The target is a chemotaxis phosphatase CheX-like domain-containing protein from Bacillaceae.

Target sequence: MTTTTTANQQSKVITHLLNGTNTTMKSIIPVAQNVSKPQLLTEPPIVEYGVLIGITGDIKGKIMLSGDPAVFSGIGGVMFGMAVEGEMLVSFSGELGNMLAGGIATIIVNEGLTTDITAPTVLQGSTKISGYKKAIQLTAGFENLGELDVMFLLDS

Starting nanobody, numbered sequentially along the chain: QWQLVESGGGLVQAGGSLRLSCTASGFTVSTVYMGWYRQTAGNEREWVAFIFLSGSIDYADSVKGRFTISRDNAKNTVYLQMNSLKPEDTAVYYCAAFDVRGGERYDYWGQGTPVTVSS

This is the structural model for those sequences.
Amino acid sequence: MTTTTTANQQSKVITHLLNGTNTTMKSIIPVAQNVSKPQLLTEPPIVEYGVLIGITGDIKGKIMLSGDPAVFSGIGGVMFGMAVEGEMLVSFSGELGNMLAGGIATIIVNEGLTTDITAPTVLQGSTKISGYKKAIQLTAGFENLGELDVMFLLDS
Amino acid sequence: QWQLVESGGGLVQAGGSLRLSCTASGFTVSTVYMGWYRQTAGNEREWVAFIFLSGSIDYADSVKGRFTISRDNAKNTVYLQMNSLKPEDTAVYYCAAFDVRGGERYDYWGQGTPVTVSS
Repeated sequence: MTTTTTANQQSKVITHLLNGTNTTMKSIIPVAQNVSKPQLLTEPPIVEYGVLIGITGDIKGKIMLSGDPAVFSGIGGVMFGMAVEGEMLVSFSGELGNMLAGGIATIIVNEGLTTDITAPTVLQGSTKISGYKKAIQLTAGFENLGELDVMFLLDS
Repeated sequence: QWQLVESGGGLVQAGGSLRLSCTASGFTVSTVYMGWYRQTAGNEREWVAFIFLSGSIDYADSVKGRFTISRDNAKNTVYLQMNSLKPEDTAVYYCAAFDVRGGERYDYWGQGTPVTVSS
């Protein structure tokens, strides 16, 4: 990509990712929520618990959904009326990440771009993420449950 | 109208087996989250087994290795195979479906099927 074209195209990609995240989160998580303005990360993120999904096509990189496991558990509790713990928490976290990435991918395709997503990988334990050129973070706050971060780890 | 109908409960001796069925009408079982729950007298309903939309399956620790949940899309039915039953498995068993589309949760419950495990 050229410098001039890259700046304009990059702004559109970022806009699609932000809109896609907000729209998808509201449609799949039945909890009152607020989503922050985007933040460019200047340091490699360290994730204690999260879900990593690859994206390919016109947008290349990874989507990371991370936060305190208790927030994932709380969301699952609202969705299914039960304690979400242990192995079920891991399964649910992957499901949530997959729904988010799938919803974002749908919005990107509706804007005329091509994209595909990978199966989710749940990360447990302190993990430092590398191998990207730019990282953009949103924070979603869920009423009475806490916060989750959505990070876009872009290859360009 | 969305409905879930459980069947297969009854009286069984410890160490025995039962197979519960939950047949859905008004929706397709593969399009929603499905689970089995149970409730003993005086206690809150507790989760037993769960199938995610992805097909991932999880069990409560108390039944792992003894119970198996499965889904038959052709019959629009979810099953709970209960083996090596113990007296503490005695409960009313409920089938549940959860639809979380559109930012709201809709949950549907069967009427329950009693299971009694005698010693």

Every structure and outcome here comes from computed predictions of the interface, not from measurement.

## Candidate 1

Q: What happens on mutating the binder's arginine 101 to asparagine, in CDR3?

A: Predicted affinity rises, and this becomes the parent sequence. Arg101 only grazes target Ser27, and Asn101 has no stable contact, so the benefit is probably indirect. Nearby, binder Val100 gains packing against target Ile28 and Pro30, and binder Arg105 gains a hydrogen bond to the target's Met79 backbone. Binder Tyr33 loses its hydrogen bond to target Glu95.

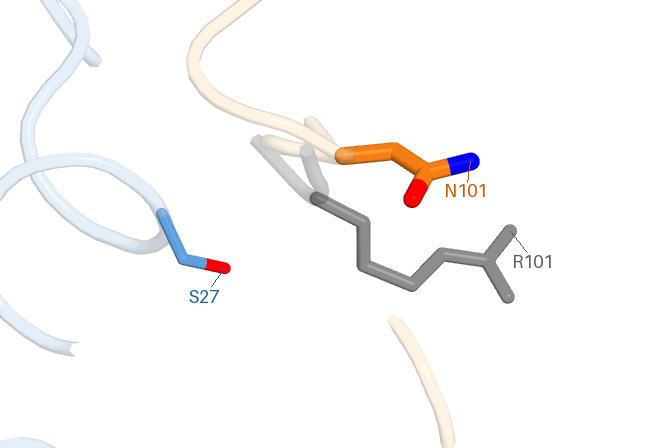
Arginine 101 to asparagine beside target Ser27, with the old side chain gray, the new one orange and the target blue. Only one of the repeated predictions is pictured each time, with dashes for its possible hydrogen bonds; the text counts only contacts that most of the models share.

## Candidate 2

Q: How does the binder fare with arginine 105 to asparagine, also in CDR3?

A: It ranks lower, so the parent sequence stays. Arg105 lies against target Pro30 and Met79 and hydrogen-bonds to the backbone of Val78 and Met79. Asn105 holds none of these contacts, plausibly because it is too short. The binder also shifts, and its Tyr37, Trp47 and Phe50 lose packing against target methionines.

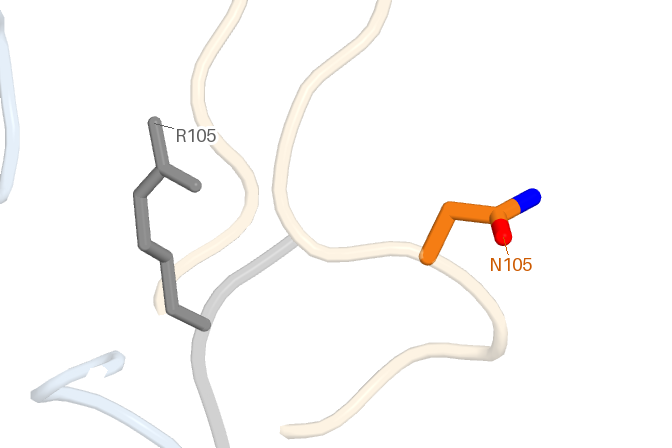
Arginine 105 to asparagine, with the parent overlaid on the candidate's pose.

## Candidate 3

Q: What follows from serine 54 to asparagine in the binder's CDR2?

A: The ranking is about the same, and the mutation is not kept. Ser54 hydrogen-bonds to target Glu95 through both backbone and side chain, whereas Asn54 bonds to target Ser91. As the pose moves, binder Phe52 and Ser56 pick up methionine contacts while Tyr37, Trp47 and Phe50 lose some. The gains and losses may roughly cancel.

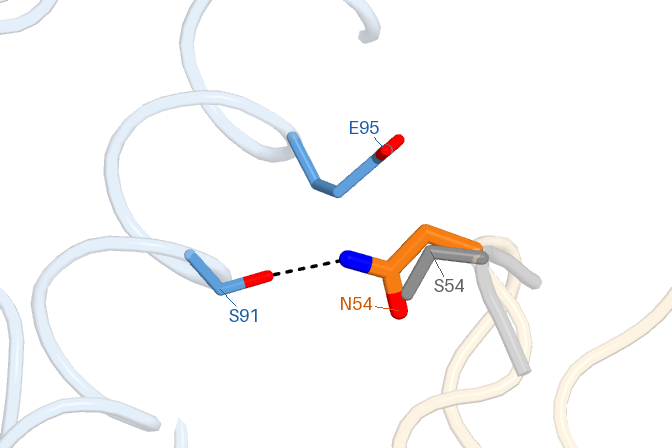
Serine 54 to asparagine near target Ser91 and Glu95, with the parent overlaid on the candidate's pose.

## Candidate 4

Q: How does the calculation treat the binder mutation arginine 105 to lysine?

A: It favors the mutation, which joins the parent sequence. Lys105 preserves the packing against target Pro30 and Met79 and the hydrogen bond to the Val78 backbone, though not the bond to Met79. Like arginine, lysine offers a long hydrocarbon stem for nonpolar neighbors and a charged tip for a backbone carbonyl. The contacts do not explain why it does better.

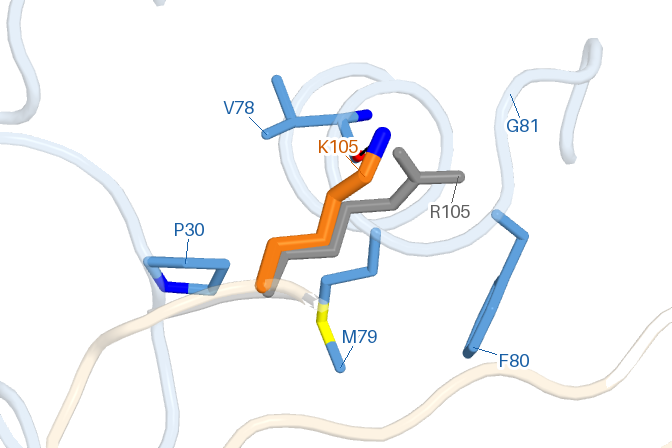
Arginine 105 to lysine among target Pro30, Val78, Met79, Phe80 and Gly81.

## Candidate 5

Q: In the binder's CDR1, what is the effect of tyrosine 33 to phenylalanine?

A: Predicted affinity falls sharply, and tyrosine stays. Tyr33 rests against target Met79, Phe80 and Glu95; without the hydroxyl, the ring trades Met79 for Met99. Binder Phe52 loses target Phe80, binder Val100 loses target Pro30, and the backbone hydrogen bond between binder Gly103 and target Ser27 disappears. The hydroxyl may help seat the ring and neighboring loops, although it has no hydrogen bond to the target in the parent.

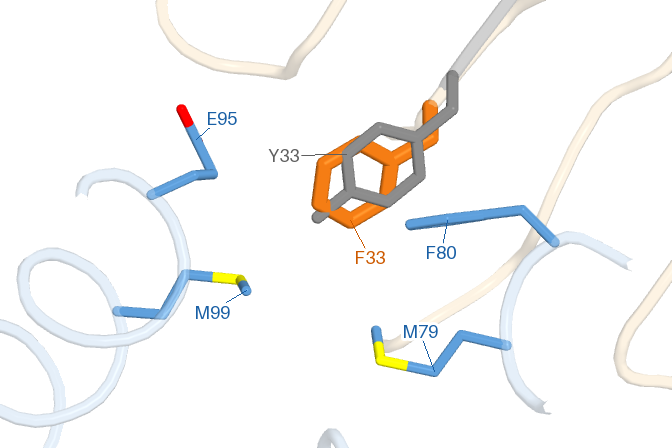
Tyrosine 33 to phenylalanine, with target Met79, Phe80, Glu95 and Met99.

## Candidate 6

Q: Where does phenylalanine 52 to methionine, in CDR2, leave the binder?

A: By the model, it is less likely to bind, and the parent sequence stands. Phe52 contacts target Phe80, Met88, Ser91, Phe92 and Glu95. Met52 gives up Phe80 and Ser91, and the binder shifts, drawing its Trp47 and Phe50 off target Met88. A flexible hydrophobic chain seems an incomplete substitute for a flat ring here.

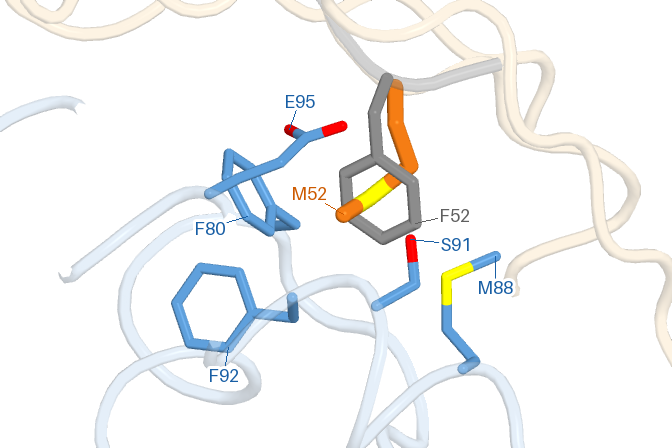
Phenylalanine 52 to methionine, with target Phe80, Met88, Ser91, Phe92 and Glu95.

## Candidate 7

Q: What comes of leucine 53 to isoleucine in the binder's CDR2?

A: The candidate ranks higher and becomes the parent sequence. Both residues hydrogen-bond to target Glu95 through their backbone, so the contacts offer no explanation. Isoleucine branches closer to the backbone and might steady the loop in a shape suited to that bond.

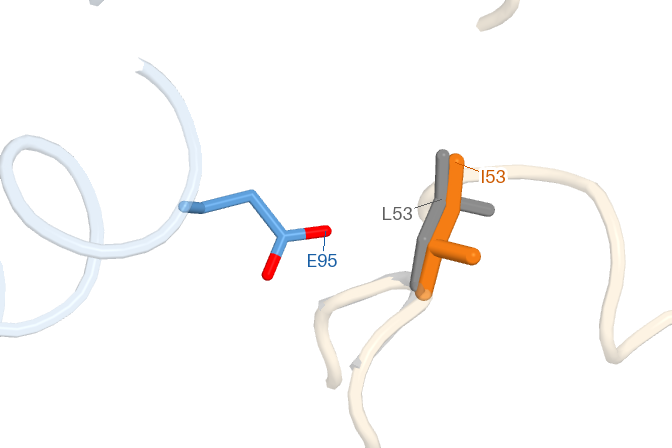
Leucine 53 to isoleucine beside target Glu95.

## Candidate 8

Q: How does the binder respond to tyrosine 33 to arginine?

A: The calculation strongly disfavors this mutation, and it is dropped. Tyr33 packs against target Met79, Phe80 and Glu95, but with Arg33 the model cannot place the binder reliably. Although arginine could in principle pair with the glutamate, the largely nonpolar surroundings probably suit tyrosine's ring better than a charge.

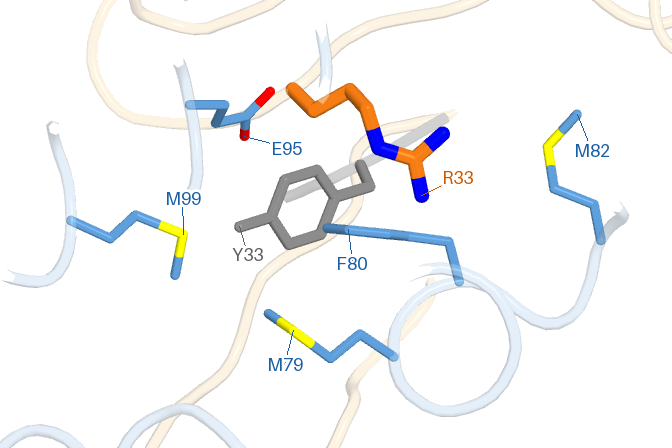
Tyrosine 33 to arginine, with target Met79, Phe80, Met82, Glu95 and Met99.

## Candidate 9

Q: With Ile53 now in the binder, what does tyrosine 33 to phenylalanine do?

A: It again ranks far lower and is not kept. The ring retains target Phe80 but exchanges Met79 and Glu95 for Phe92 and Met99. Binder Ile53 and Gly103 lose their backbone hydrogen bonds to target Glu95 and Ser27, respectively. Together with the arginine result, this suggests that the position needs both the ring and its hydroxyl.

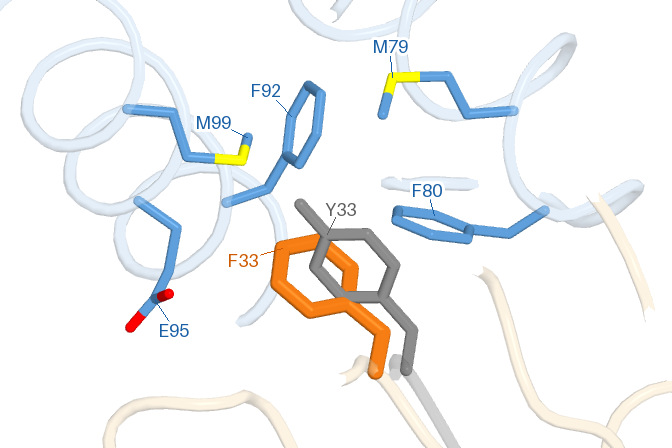
Tyrosine 33 to phenylalanine, with target Met79, Phe80, Phe92, Glu95 and Met99.

## Candidate 10

Q: What is the result of phenylalanine 98 to tyrosine in the binder's CDR3?

A: Predicted affinity falls steeply, so Phe98 remains. Tyr98 keeps the packing against target Phe80 and adds a hydrogen bond to that residue's backbone, but binder Ile53 loses its bond to target Glu95. Making room for the hydroxyl may disturb the fit elsewhere, at a cost the new bond does not repay.

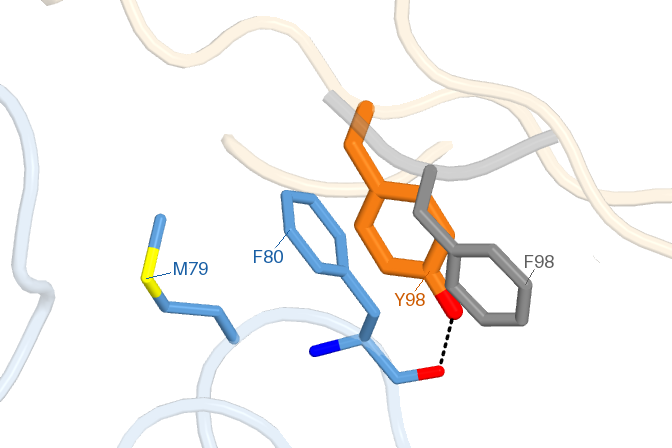
Phenylalanine 98 to tyrosine beside target Met79 and Phe80.

## Candidate 11

Q: How does glycine 102 to asparagine, in the binder's CDR3, compare with the parent sequence?

A: Predicted affinity is essentially unchanged, and glycine stays. Either residue merely brushes target Lys26 and Ser27. The position appears peripheral enough to accept a small polar side chain without profiting from it.

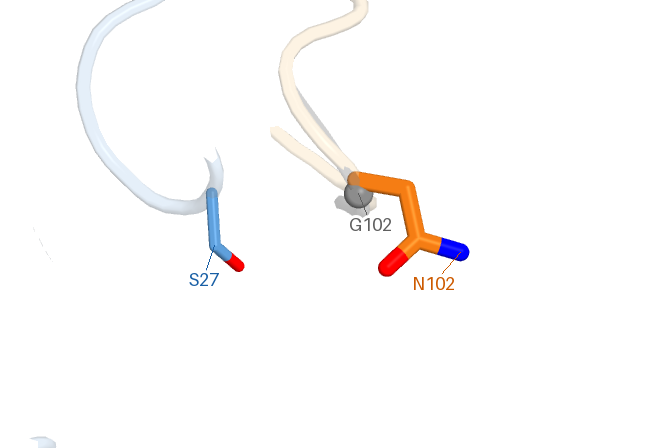
Glycine 102 to asparagine beside target Ser27.

## Candidate 12

Q: What happens with the binder mutation lysine 105 to alanine?

A: Binding becomes far less likely, by the model, and lysine is retained. Lys105 lies along target Pro30 and Met79 and bonds to the Val78 backbone; with Ala105, no dependable pose emerges. Alanine and asparagine both lack the reach and positive charge of lysine and arginine, so either property, or both, may matter.

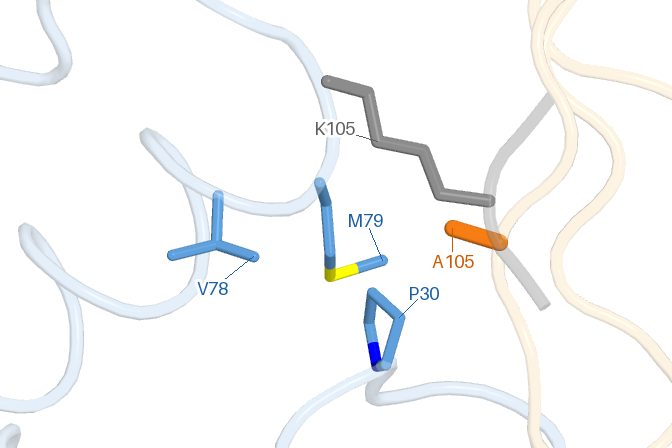
Lysine 105 to alanine, with target Pro30, Val78 and Met79.

## Candidate 13

Q: Where does the binder rank with isoleucine 53 to asparagine?

A: It ranks far lower, leaving the parent sequence as it is. Ile53 bonds to target Glu95 through its backbone, which asparagine could also do, yet the model finds no trustworthy placement for this candidate. Since leucine and isoleucine both support the bond, a hydrophobic side chain may help organize CDR2.

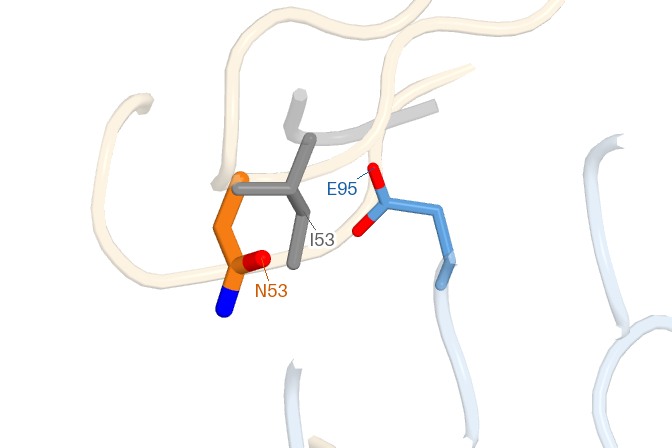
Isoleucine 53 to asparagine, with target Glu95.

## Candidate 14

Q: What does the calculation make of phenylalanine 52 to tyrosine in the binder?

A: The mutation is strongly disfavored and is set aside. Tyr52 keeps only target Glu95, losing Phe80, Met88, Ser91 and Phe92. The pose changes, and binder Tyr33 comes away from target Met79 and Glu95. A likely reason is that this mostly hydrophobic pocket has neither room nor a partner for the hydroxyl.

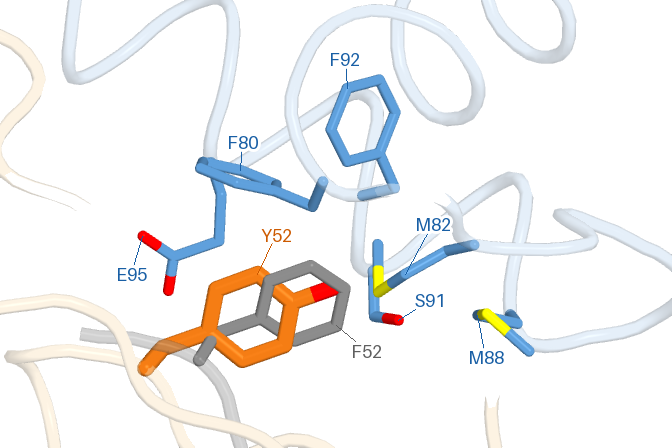
Phenylalanine 52 to tyrosine, with target Phe80, Met82, Met88, Ser91, Phe92 and Glu95.

## Candidate 15

Q: In the binder's CDR3, what follows from valine 100 to tyrosine?

A: There is a large fall in predicted affinity, so valine stays. Val100 nestles against target Ile28, Pro30 and Met79. Tyr100 instead contacts target Met79 and Phe80 and bonds to the Met79 backbone, while binder Lys105 loses its packing on that methionine. The ring seems too large for the nonpolar niche that valine fills.

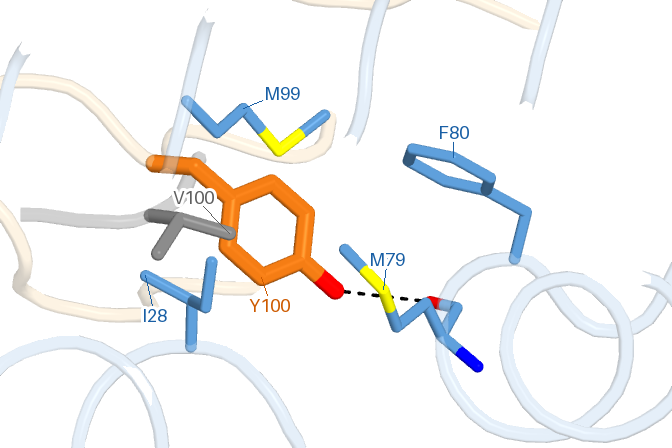
Valine 100 to tyrosine near target Ile28, Met79, Phe80 and Met99, with the parent overlaid on the candidate's pose.

## Candidate 16

Q: How does the binder fare with phenylalanine 52 to tryptophan?

A: It ranks much lower, and Phe52 is kept. Trp52 touches all of phenylalanine's target partners and adds Met82. However, binder Tyr37 loses that same methionine, and binder Tyr33 trades target Met79 and Glu95 for Met99. The larger ring may crowd its neighbors. Alongside methionine and tyrosine, it points to a pocket closely matched to phenylalanine.

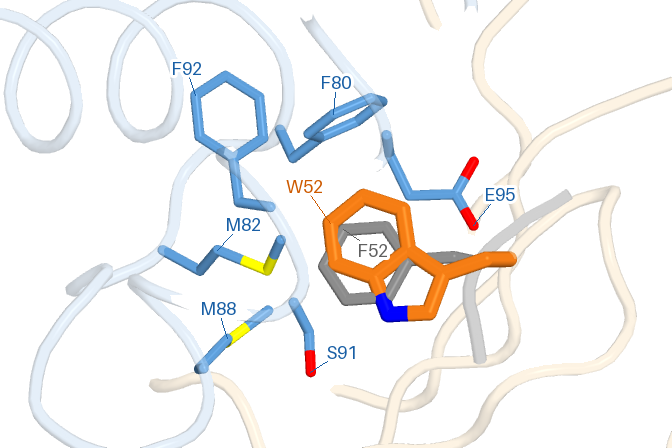
Phenylalanine 52 to tryptophan, with target Phe80, Met82, Met88, Ser91, Phe92 and Glu95.

## Candidate 17

Q: What is the effect of the binder mutation phenylalanine 98 to histidine?

A: The candidate ranks about level with the parent sequence and does not replace it. His98 packs against target Phe80 as Phe98 does, although binder Tyr37 loses its hydrogen bond to the Phe80 backbone. Given the tyrosine result, this position may tolerate some polarity as long as the side chain grows no longer.

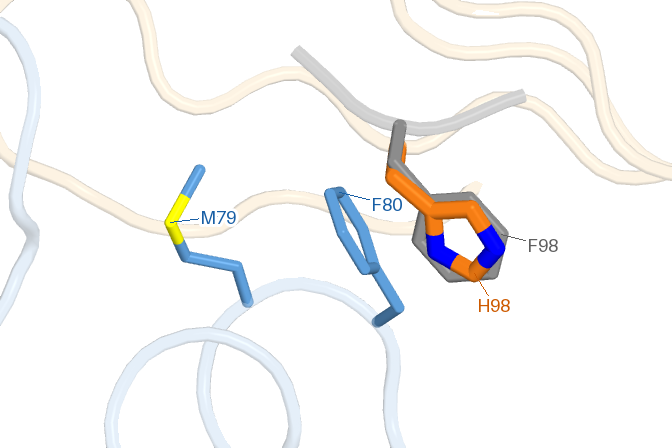
Phenylalanine 98 to histidine beside target Met79 and Phe80.

## What the predictions favor

The best design combines arginine 101 to asparagine, arginine 105 to lysine and leucine 53 to isoleucine. It is candidate 7, and it ranks far higher than the starting nanobody.

Final sequence: QWQLVESGGGLVQAGGSLRLSCTASGFTVSTVYMGWYRQTAGNEREWVAFIFISGSIDYADSVKGRFTISRDNAKNTVYLQMNSLKPEDTAVYYCAAFDVNGGEKYDYWGQGTPVTVSS

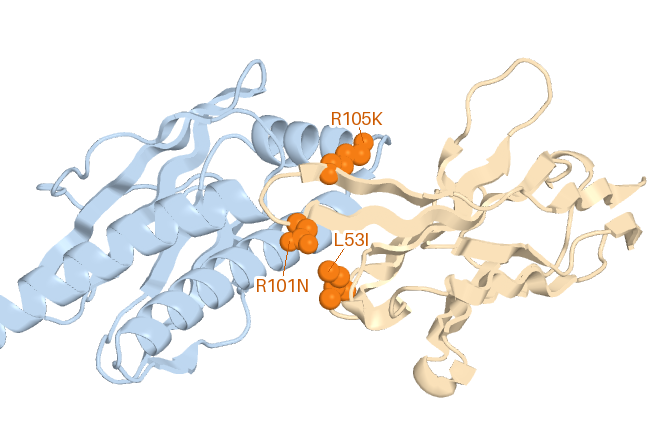
The final complex, with the target pale blue, the binder pale orange and the side chains that differ from the start as orange spheres.

The predictions favor a binder that covers the target's hydrophobic Met79, Phe80, Met82, Met88 and Phe92 with closely fitted aromatic rings. Among the residues tried, that means tyrosine at binder position 33, phenylalanine at 52, and phenylalanine or histidine at 98. Binder Tyr37, Trp47 and Phe50 complete this surface, though no mutation tests them.

In CDR2, the model prefers hydrophobic Ile53, whose backbone joins Ser54 in hydrogen-bonding to target Glu95. Binder Lys64 adds an untested salt bridge to target Glu87. In CDR3, it prefers compact Val100 against target Ile28, Pro30 and Met79, and a long, positive residue at 105, lysine above arginine, reaching the target's Val78 backbone. Asparagine is favored over arginine at binder position 101 and is neutral at 54 and 102.

The calculation argues against shortening the binder's side chain at 105, placing asparagine at 53, swapping out Tyr33 or Phe52, and introducing bulky tyrosine at 98 or 100. At this site, an added contact or hydrogen bond is not enough to raise predicted affinity when the surrounding fit is disturbed.